# Design review of a nanobody against acyl-coenzyme A thioesterase PaaI

The target is the acyl-coenzyme A thioesterase PaaI from Pseudomonadota.

Target sequence: MDADQIAQACAQQMFSHDNVSRTMGMEIVHMACRQSEVTMRVTAEMLNGHQTCHGGQIFSLADSAFAFACNSENESAVASACSIDFLRPAKENDVLTARAQALHQGRRVGIYIVNITNQNQELVAIFKGNSARLNQAVLPPDQRSDS

Starting nanobody, numbered sequentially along the chain: EVQLVESGGGLVQPGGSLRLSCAASGFTDIFPIYSWVRQAPGKGLEWIGRISSTGSTYYNPSLKSLVTISRDNSKNTLYLQMNSLRAEDTATYYCARFDYNGGPPDLDSVGGLAYWGQGTTVTVSS

Here is the predicted structure of the unmutated complex.
């Protein structure tokens, strides 16, 4: 498998067991080495009292895109620090796209930026995540050679 | 190479039910998003709904009570179950697959659908 095929396989493994991303209606629309693009429609259940999307929901979308990107090389990694800047409110039925990419990836520590845009390509939020590798694979071992 | 093949169309009486199938082959990406779309004679394309790689389904609100989308990952096949069929449900039914083209994603319409099957015709008539 090439690097982008590895990224896709790792994200599939993670996403198939990711109850948060699945129940929030997230969809992975692009995977490449150290990159991800994830979408989510803002539902009524995500709104705050001002009828805008709760910041925690936007954070969760960004965190998922970050996680897929930083785990994309079959090196399991967790978040060590994350921050978000909210730039524009999101409203019910907006389609948010989180685009994650590496700013830096060393042997143990990675730094990723995630830009969140709406359906009009307007910037909603900017997220930065620091990752730490755990010295273990994301993908399960090969099962059989004949499968 | 890549292929989507619909089957299960035919003649059905009003009030009847029908299950359409779509066999997918040759696709290498692992986050498939499939839609069902229909086109009644002389009409435009109507998006019916989609199914995500995780099995979550989303429907055109005007059709939600009439249809159920499912998939069998072991057979790489998706299904459209239609119930209480009416004459206005006469159409060619297509399965189609989303492909991201770098622009704004459009998952709940026909706009993001890059790969299409040949269609299968459903006629609802007494």
């Amino acid at each position: 498998m090439d690097a982008d095929q590895i990224a896709q396989a790792c994200a599939q493994q993670m996403f198939s067991h990711d109850n948060v991303s699945r129940t929030m209606g997230m969809e992975i629309v692009h995977m490449a080495c150290r990159q991800s693009e994830v979408t989510m429609r803002v539902t009524a259940e995500m709104l705050n009292g001002h009828q805008t999307c709760h910041g925690g929901q936007i954070f969760s979308l960004a965190d998922s895109a970050f996680a897929f990107a930083c785990n994309s090389e079959n090196e399991s990694a967790v978040a060590s620090a994350c921050s978000i800047d909210f730039l524009r409110p999101a409203k019910e039925n907006d389609v948010l796209t989180a685009r994650a990419q590496a700013l830096h990836q060393g042997r143990r520590v990675g730094i990723y930026i995630v830009n969140i845009t709406n359906q009009n390509q307007e910037l909603v939020a900017i997220f930065k995540g620091n990752s730490a590798r755990l010295n273990q694979a994301v993908l399960p071992p090969d099962q059989r050679s004949d499968s | 190479e890549v292929q989507l093949v619909e089957s299960g169309g035919g003649l059905v009486q009003p009030g009847g039910s029908l299950r359409l199938s779509c066999a997918a082959s040759g696709f290498t990406d692992i986050f498939p998003i499939y839609s069902w779309v229909r086109q009644a004679p002389g009409k435009g394309l109507e998006w019916i709904g989609r199914i995500s790689s995780t099995g979550s389904t989303y429907y055109n609100p005007s059709l939600k009570s009439l249809v159920t989308i499912s998939r069998d990952n072991s057979k790489n096949t998706l299904y459209l179950q239609m119930n209480s069929l009416r004459a206005e449900d006469t159409a060619t039914y297509y399965c189609a697959r989303f492909d991201y083209n770098g622009g704004p994603p459009d998952l709940d319409s026909v706009g993001g659908l890059a790969y299409w099957g040949q269609g299968t015709t459903v006629t609802v008539s007494s």

All structures and binding effects described here are computed, and it would take experiments to confirm them.

## 1. Phenylalanine 31 to isoleucine

Changing phenylalanine 31 to isoleucine in the binder's CDR1 gives a far poorer predicted binder than the starting design. Phe31 rests against the target's helical residues Gln8, Ala11 and Gln12 and reaches Ile28 on a strand. With isoleucine, the model finds no reliable binding pose. A shorter, branched side chain probably cannot fill the space the flat ring occupies.

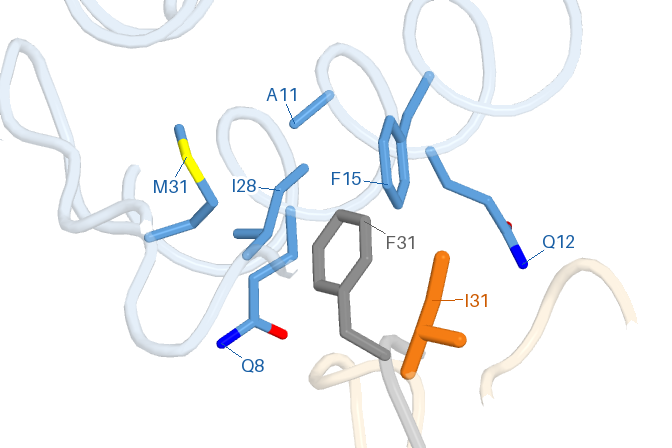
Phenylalanine 31 to isoleucine, overlaid on the earlier pose, with the old side chain gray, the new one orange and target residues including Gln8, Ala11, Gln12 and Ile28 blue. These views use one predicted model apiece and draw its polar contacts as dashes; the text counts only contacts that most of the models share.

## 2. Aspartate 108 to glutamate

Predicted affinity is essentially unchanged by the substitution of aspartate 108 to glutamate in CDR3. Asp108 only grazes target Arg41, whereas the longer glutamate forms a salt bridge with it. Binder Ser52 gains contact with target Glu27, but binder Pro105 and Leu107 leave target Thr39 and Glu27, respectively. These changes may cancel out, and the substitution is not kept.

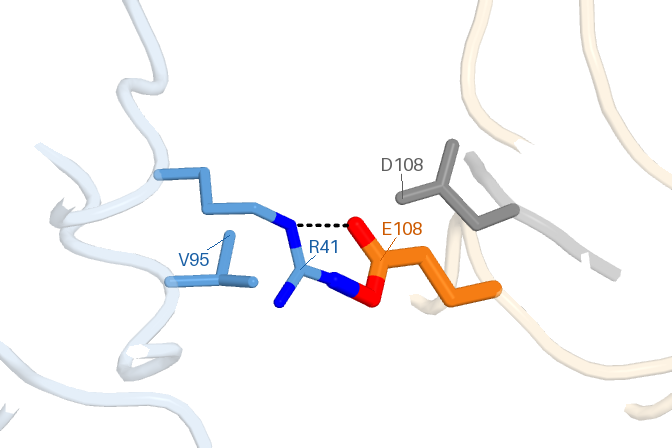
Aspartate 108 to glutamate, beside target Arg41 and Val95.

## 3. Threonine 54 to tryptophan

The CDR2 mutant carrying threonine 54 to tryptophan comes out behind the starting design in the prediction. Thr54 lies against target Phe15 and Arg22, and the mutant cannot be placed with confidence. Although an indole can pair well with aromatic and cationic neighbours, it may be too large for this spot.

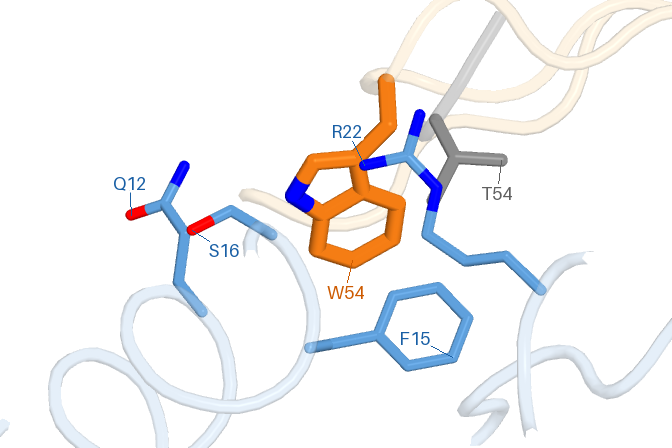
Threonine 54 to tryptophan, with target Gln12, Phe15, Ser16 and Arg22.

## 4. Phenylalanine 98 to methionine

With phenylalanine 98 changed to methionine in CDR3, the nanobody is much less likely to bind, by the model. Phe98 covers Val29, a hydrophobic residue on a target strand, while the mutant yields no dependable complex. Methionine is also nonpolar, so the ring's breadth and rigidity may be what counts.

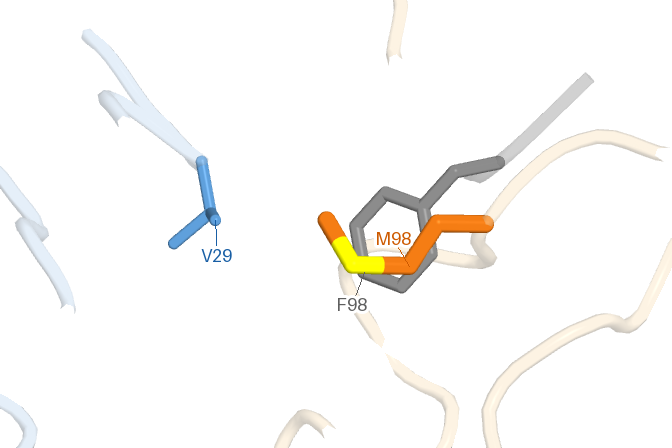
Phenylalanine 98 to methionine, next to target Val29.

## 5. Arginine 50 to tyrosine

Switching arginine 50 to tyrosine in CDR2 makes predicted affinity far lower than that of the starting design. Arg50 forms a salt bridge with target Glu27, which neutral tyrosine cannot reproduce. The mutant's pose is uncertain, so the cost could come from the lost charge, a poorly fitting ring, or both.

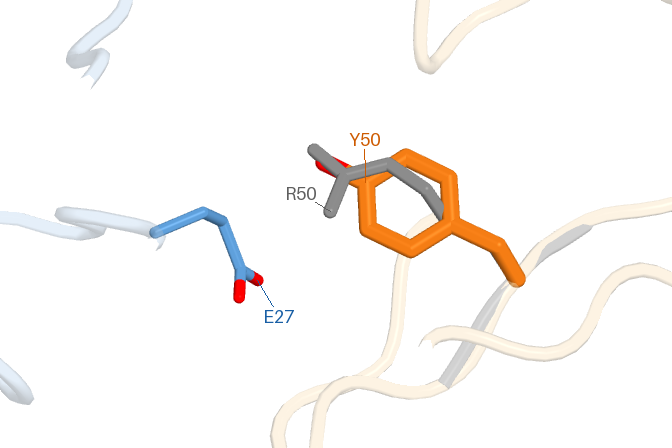
Arginine 50 to tyrosine, overlaid on the earlier pose near target Glu27.

## 6. Phenylalanine 31 to tyrosine

The substitution of phenylalanine 31 to tyrosine falls far behind the starting design in the prediction. No trustworthy arrangement replaces the original packing against target Gln8, Ala11, Gln12 and Ile28. Tyrosine adds only a hydroxyl, which may lack room or a hydrogen-bond partner. Together with the isoleucine result, this suggests a site sensitive to both shape and polarity.

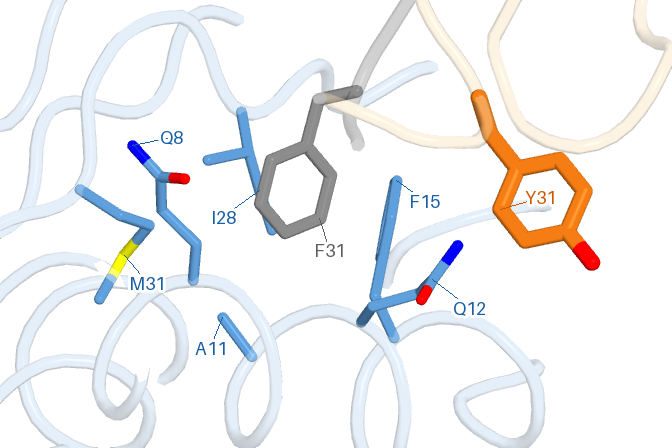
Phenylalanine 31 to tyrosine, overlaid on the earlier pose among target Gln8, Ala11, Gln12, Phe15, Ile28 and Met31.

## 7. Aspartate 108 to asparagine

Changing aspartate 108 to asparagine produces a poorer predicted binder than the starting design. Asp108 sits at the edge of contact with target Arg41, and its neutral counterpart leaves the model unsure of the pose. Since glutamate is tolerated, negative charge seems to matter more here than length.

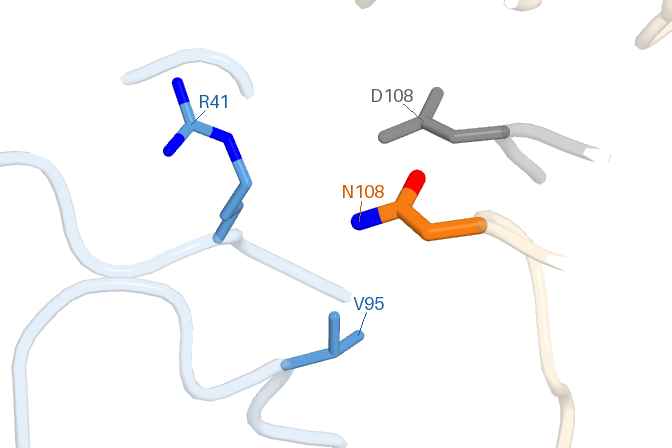
Aspartate 108 to asparagine, beside target Arg41 and Val95.

## 8. Serine 52 to histidine

Changing serine 52 to histidine in CDR2 gives higher predicted affinity, and this mutant becomes the running best. Ser52 hardly reaches target Glu27, but the larger, polar imidazole packs against it. Binder Thr54 gains a hydrogen bond to Glu27, binder Asp29 gains one to target Gln8, and binder Ile33 meets target Val29.

In exchange, binder Arg50 loses its salt bridge to Glu27, and binder Thr54 and Pro105 leave target Arg22 and Thr39, respectively. The benefit may come from this wider resettling as much as from histidine's own contact. The Arg50 bridge appears dispensable here, so its loss may not fully explain the tyrosine result at position 50.

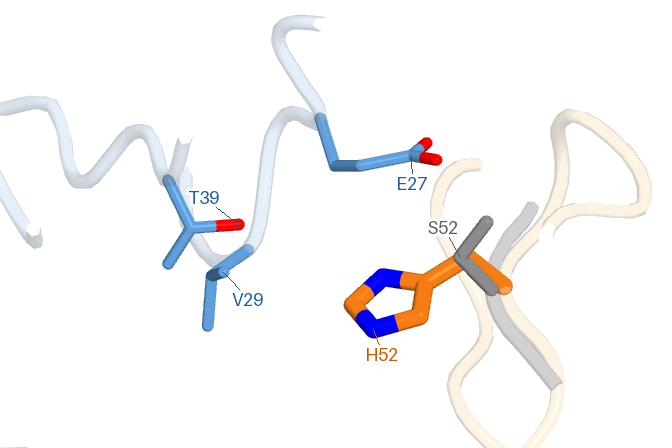
Serine 52 to histidine, with the old binder overlaid on the new pose near target Glu27, Val29 and Thr39.

## 9. Phenylalanine 31 to isoleucine

In the His52 design, changing phenylalanine 31 to isoleucine makes binding much less likely, by the model. The ring now touches target Met31 as well as Gln8, Ala11, Gln12 and Ile28, and isoleucine again gives no convincing pose. The altered CDR2 does not appear to ease the dependence on Phe31.

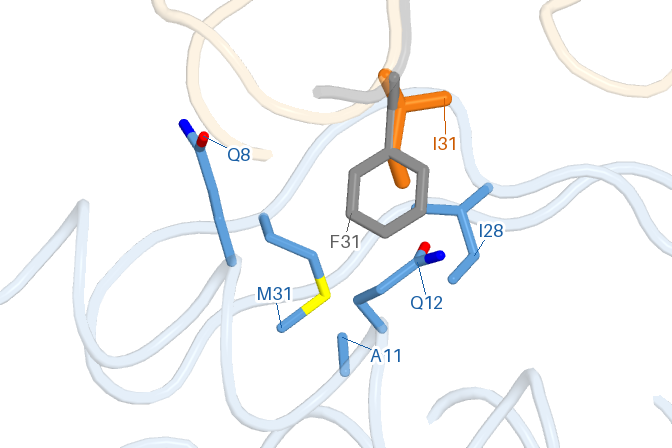
Phenylalanine 31 to isoleucine, overlaid on the earlier pose among target Gln8, Ala11, Gln12, Ile28 and Met31.

## 10. Proline 105 to alanine

The CDR3 substitution of proline 105 to alanine comes out about level with the running best in the prediction. Pro105 leans on target Glu37 and Thr97, whereas alanine merely brushes target Arg99 and Gln121. The proline's packing seems to contribute little overall, and the substitution is not carried forward.

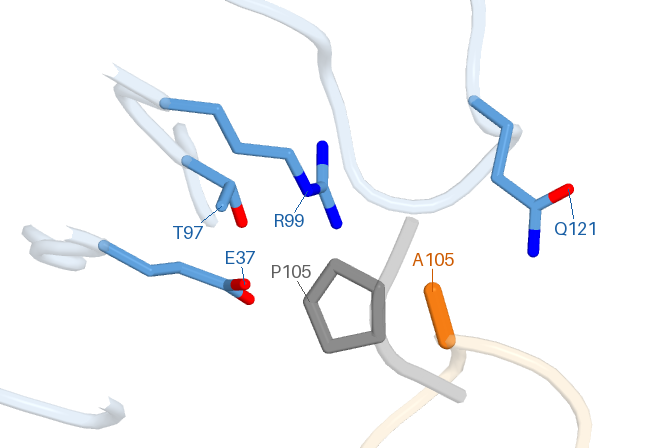
Proline 105 to alanine, with target Glu37, Thr97, Arg99 and Gln121.

## 11. Threonine 54 to histidine

Predicted affinity is far lower after changing threonine 54 to histidine. In the running best, Thr54 fits against target Phe15 and Glu27 and hydrogen-bonds to the latter. The mutant has no well-defined placement. Histidine can also donate a hydrogen bond, but its ring probably cannot do so from the space that suits a compact hydroxyl.

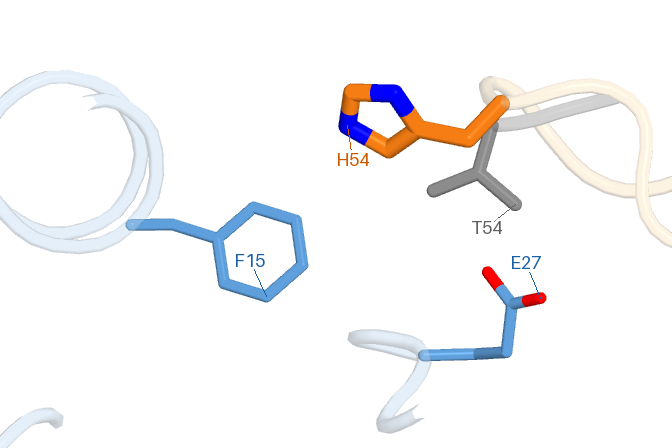
Threonine 54 to histidine, overlaid on the earlier pose beside target Phe15 and Glu27.

## 12. Tyrosine 100 to arginine

The CDR3 mutant carrying tyrosine 100 to arginine is a better predicted binder and takes over as the running best, retaining His52. Both side chains lie against target His30 and Glu37, but arginine adds a salt bridge to Glu37. Its long chain preserves the packing while supplying a complementary charge, a plausible source of the gain.

Elsewhere, binder Pro105 moves from target Glu37 and Thr97 to Gln121, and binder Leu107 meets target Thr39. The hydrogen bond from binder Asp29 to target Gln8 disappears.

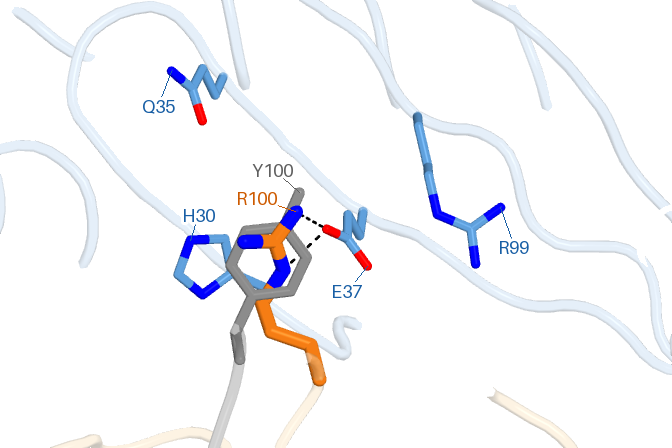
Tyrosine 100 to arginine, with target His30, Gln35, Glu37 and Arg99.

## 13. Threonine 54 to methionine

Changing threonine 54 to methionine puts the mutant far behind the running best in the prediction. Methionine keeps contact with target Phe15 but loses threonine's packing and hydrogen bond with Glu27. Binder Tyr58 also loses its hydrogen bond to Glu27, and binder Ile33 parts from target Val29. A longer side chain with no donor group seems to disturb the polar contacts around this carboxylate.

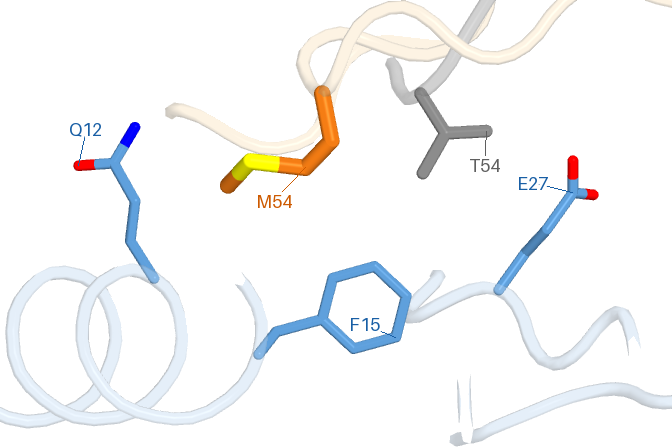
Threonine 54 to methionine, with target Gln12, Phe15 and Glu27.

## 14. Proline 105 to alanine

With Arg100 in place, proline 105 to alanine comes out ahead in the prediction and joins His52 and Arg100 in the running best. Pro105 rests on target Gln121, which alanine only skims. Binder Pro104 gains contact with target Arg99, while binder Arg100 loses its packing against target Glu37 but keeps the salt bridge.

These contacts do not clearly explain the gain, though removing proline's backbone constraint may let the loop settle better. The same substitution is neutral alongside Tyr100, so its value appears to depend on the rest of CDR3.

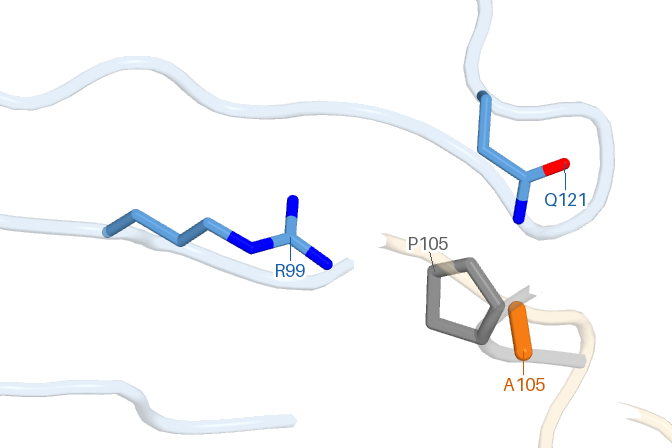
Proline 105 to alanine, near target Arg99 and Gln121.

## 15. Serine 56 to isoleucine

The substitution of serine 56 to isoleucine in CDR2 yields a much poorer predicted binder. Serine hydrogen-bonds to target Glu27, whereas isoleucine only packs against Gly25 and Glu27. Binder Tyr58 loses its hydrogen bond to Glu27 too, and binder Pro104 and Asp106 separate from target Arg99 and Gln119, respectively. Covering a carboxylate with hydrocarbon while removing its hydrogen-bond partners is probably costly.

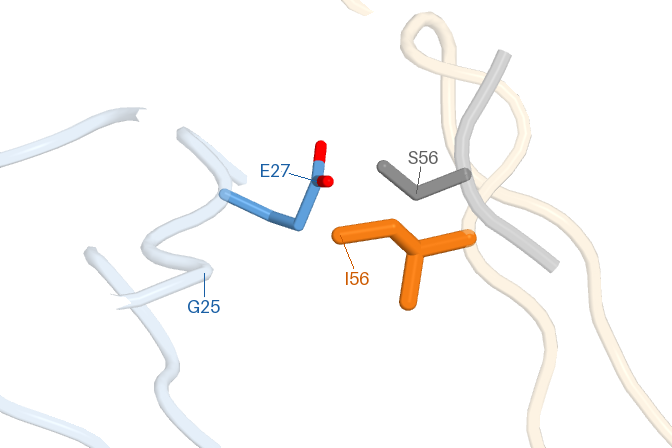
Serine 56 to isoleucine, beside target Gly25 and Glu27.

## 16. Threonine 54 to methionine

In the Ala105 design, threonine 54 to methionine leaves the nanobody far less likely to bind, by the model. This time methionine keeps threonine's packing against target Phe15 and Glu27, and hydrogen-bonds to Glu27 through the backbone. Binder Ser56 also gains packing there.

However, binder Tyr58 again loses its hydrogen bond to Glu27, and binder Phe98 and Asp106 lose touch with target Val29 and Gln119, respectively. Both methionine mutants give up the Tyr58 bond and some coverage of Val29, suggesting that the extra bulk costs contacts beyond position 54.

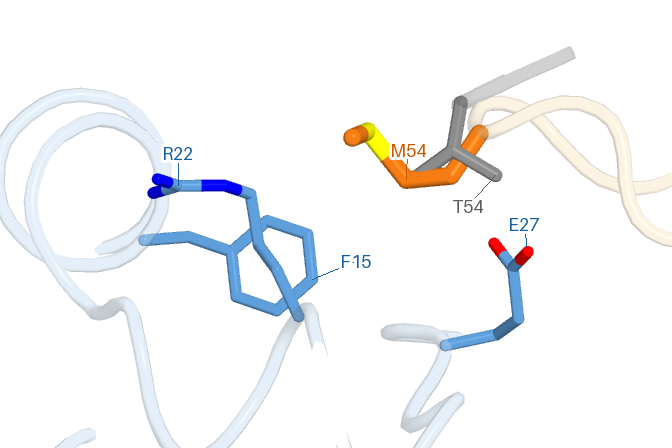
Threonine 54 to methionine, with target Phe15, Arg22 and Glu27.

## The final design and what the target wants

The best design overall combines serine 52 to histidine, tyrosine 100 to arginine and proline 105 to alanine. It is a far better predicted binder than the starting nanobody, and its interface is modelled with moderate confidence.

Final sequence: EVQLVESGGGLVQPGGSLRLSCAASGFTDIFPIYSWVRQAPGKGLEWIGRIHSTGSTYYNPSLKSLVTISRDNSKNTLYLQMNSLRAEDTATYYCARFDRNGGPADLDSVGGLAYWGQGTTVTVSS

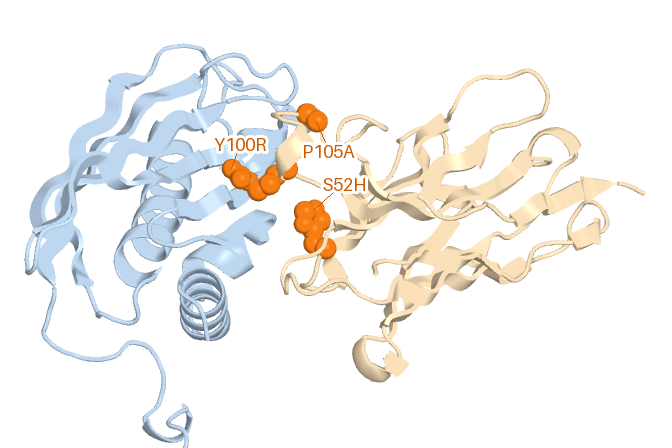
The whole final complex, with the target pale blue, the binder pale orange and the side chains that differ from the start as orange spheres.

The predictions favor phenylalanine at binder positions 31 and 98. Phe31 spans the target helix at Gln8, Ala11 and Gln12 and the strand at Ile28 and Met31, while Phe98 joins binder Ile33 over target Val29.

Around target Glu27, they favor polar side chains, with binder His52 providing packing and Thr54, Ser56 and Tyr58 providing hydrogen bonds. Small hydroxyl-bearing residues fare best among those tried at 54 and 56. Binder Arg50 is preferred to tyrosine in the starting design, although its salt bridge does not persist.

In CDR3, the predictions favor arginine at 100, facing target Glu37, and an acidic residue at 108, which starts near target Arg41. Alanine at 105 helps once Arg100 is present, so a neutral substitution can merit another look after a nearby change.

By these predictions, the substitutions to avoid are those that replace either phenylalanine, even with a similar residue, add bulk at 54, neutralize 108, or trade a hydroxyl beside target Glu27 for a hydrophobic side chain.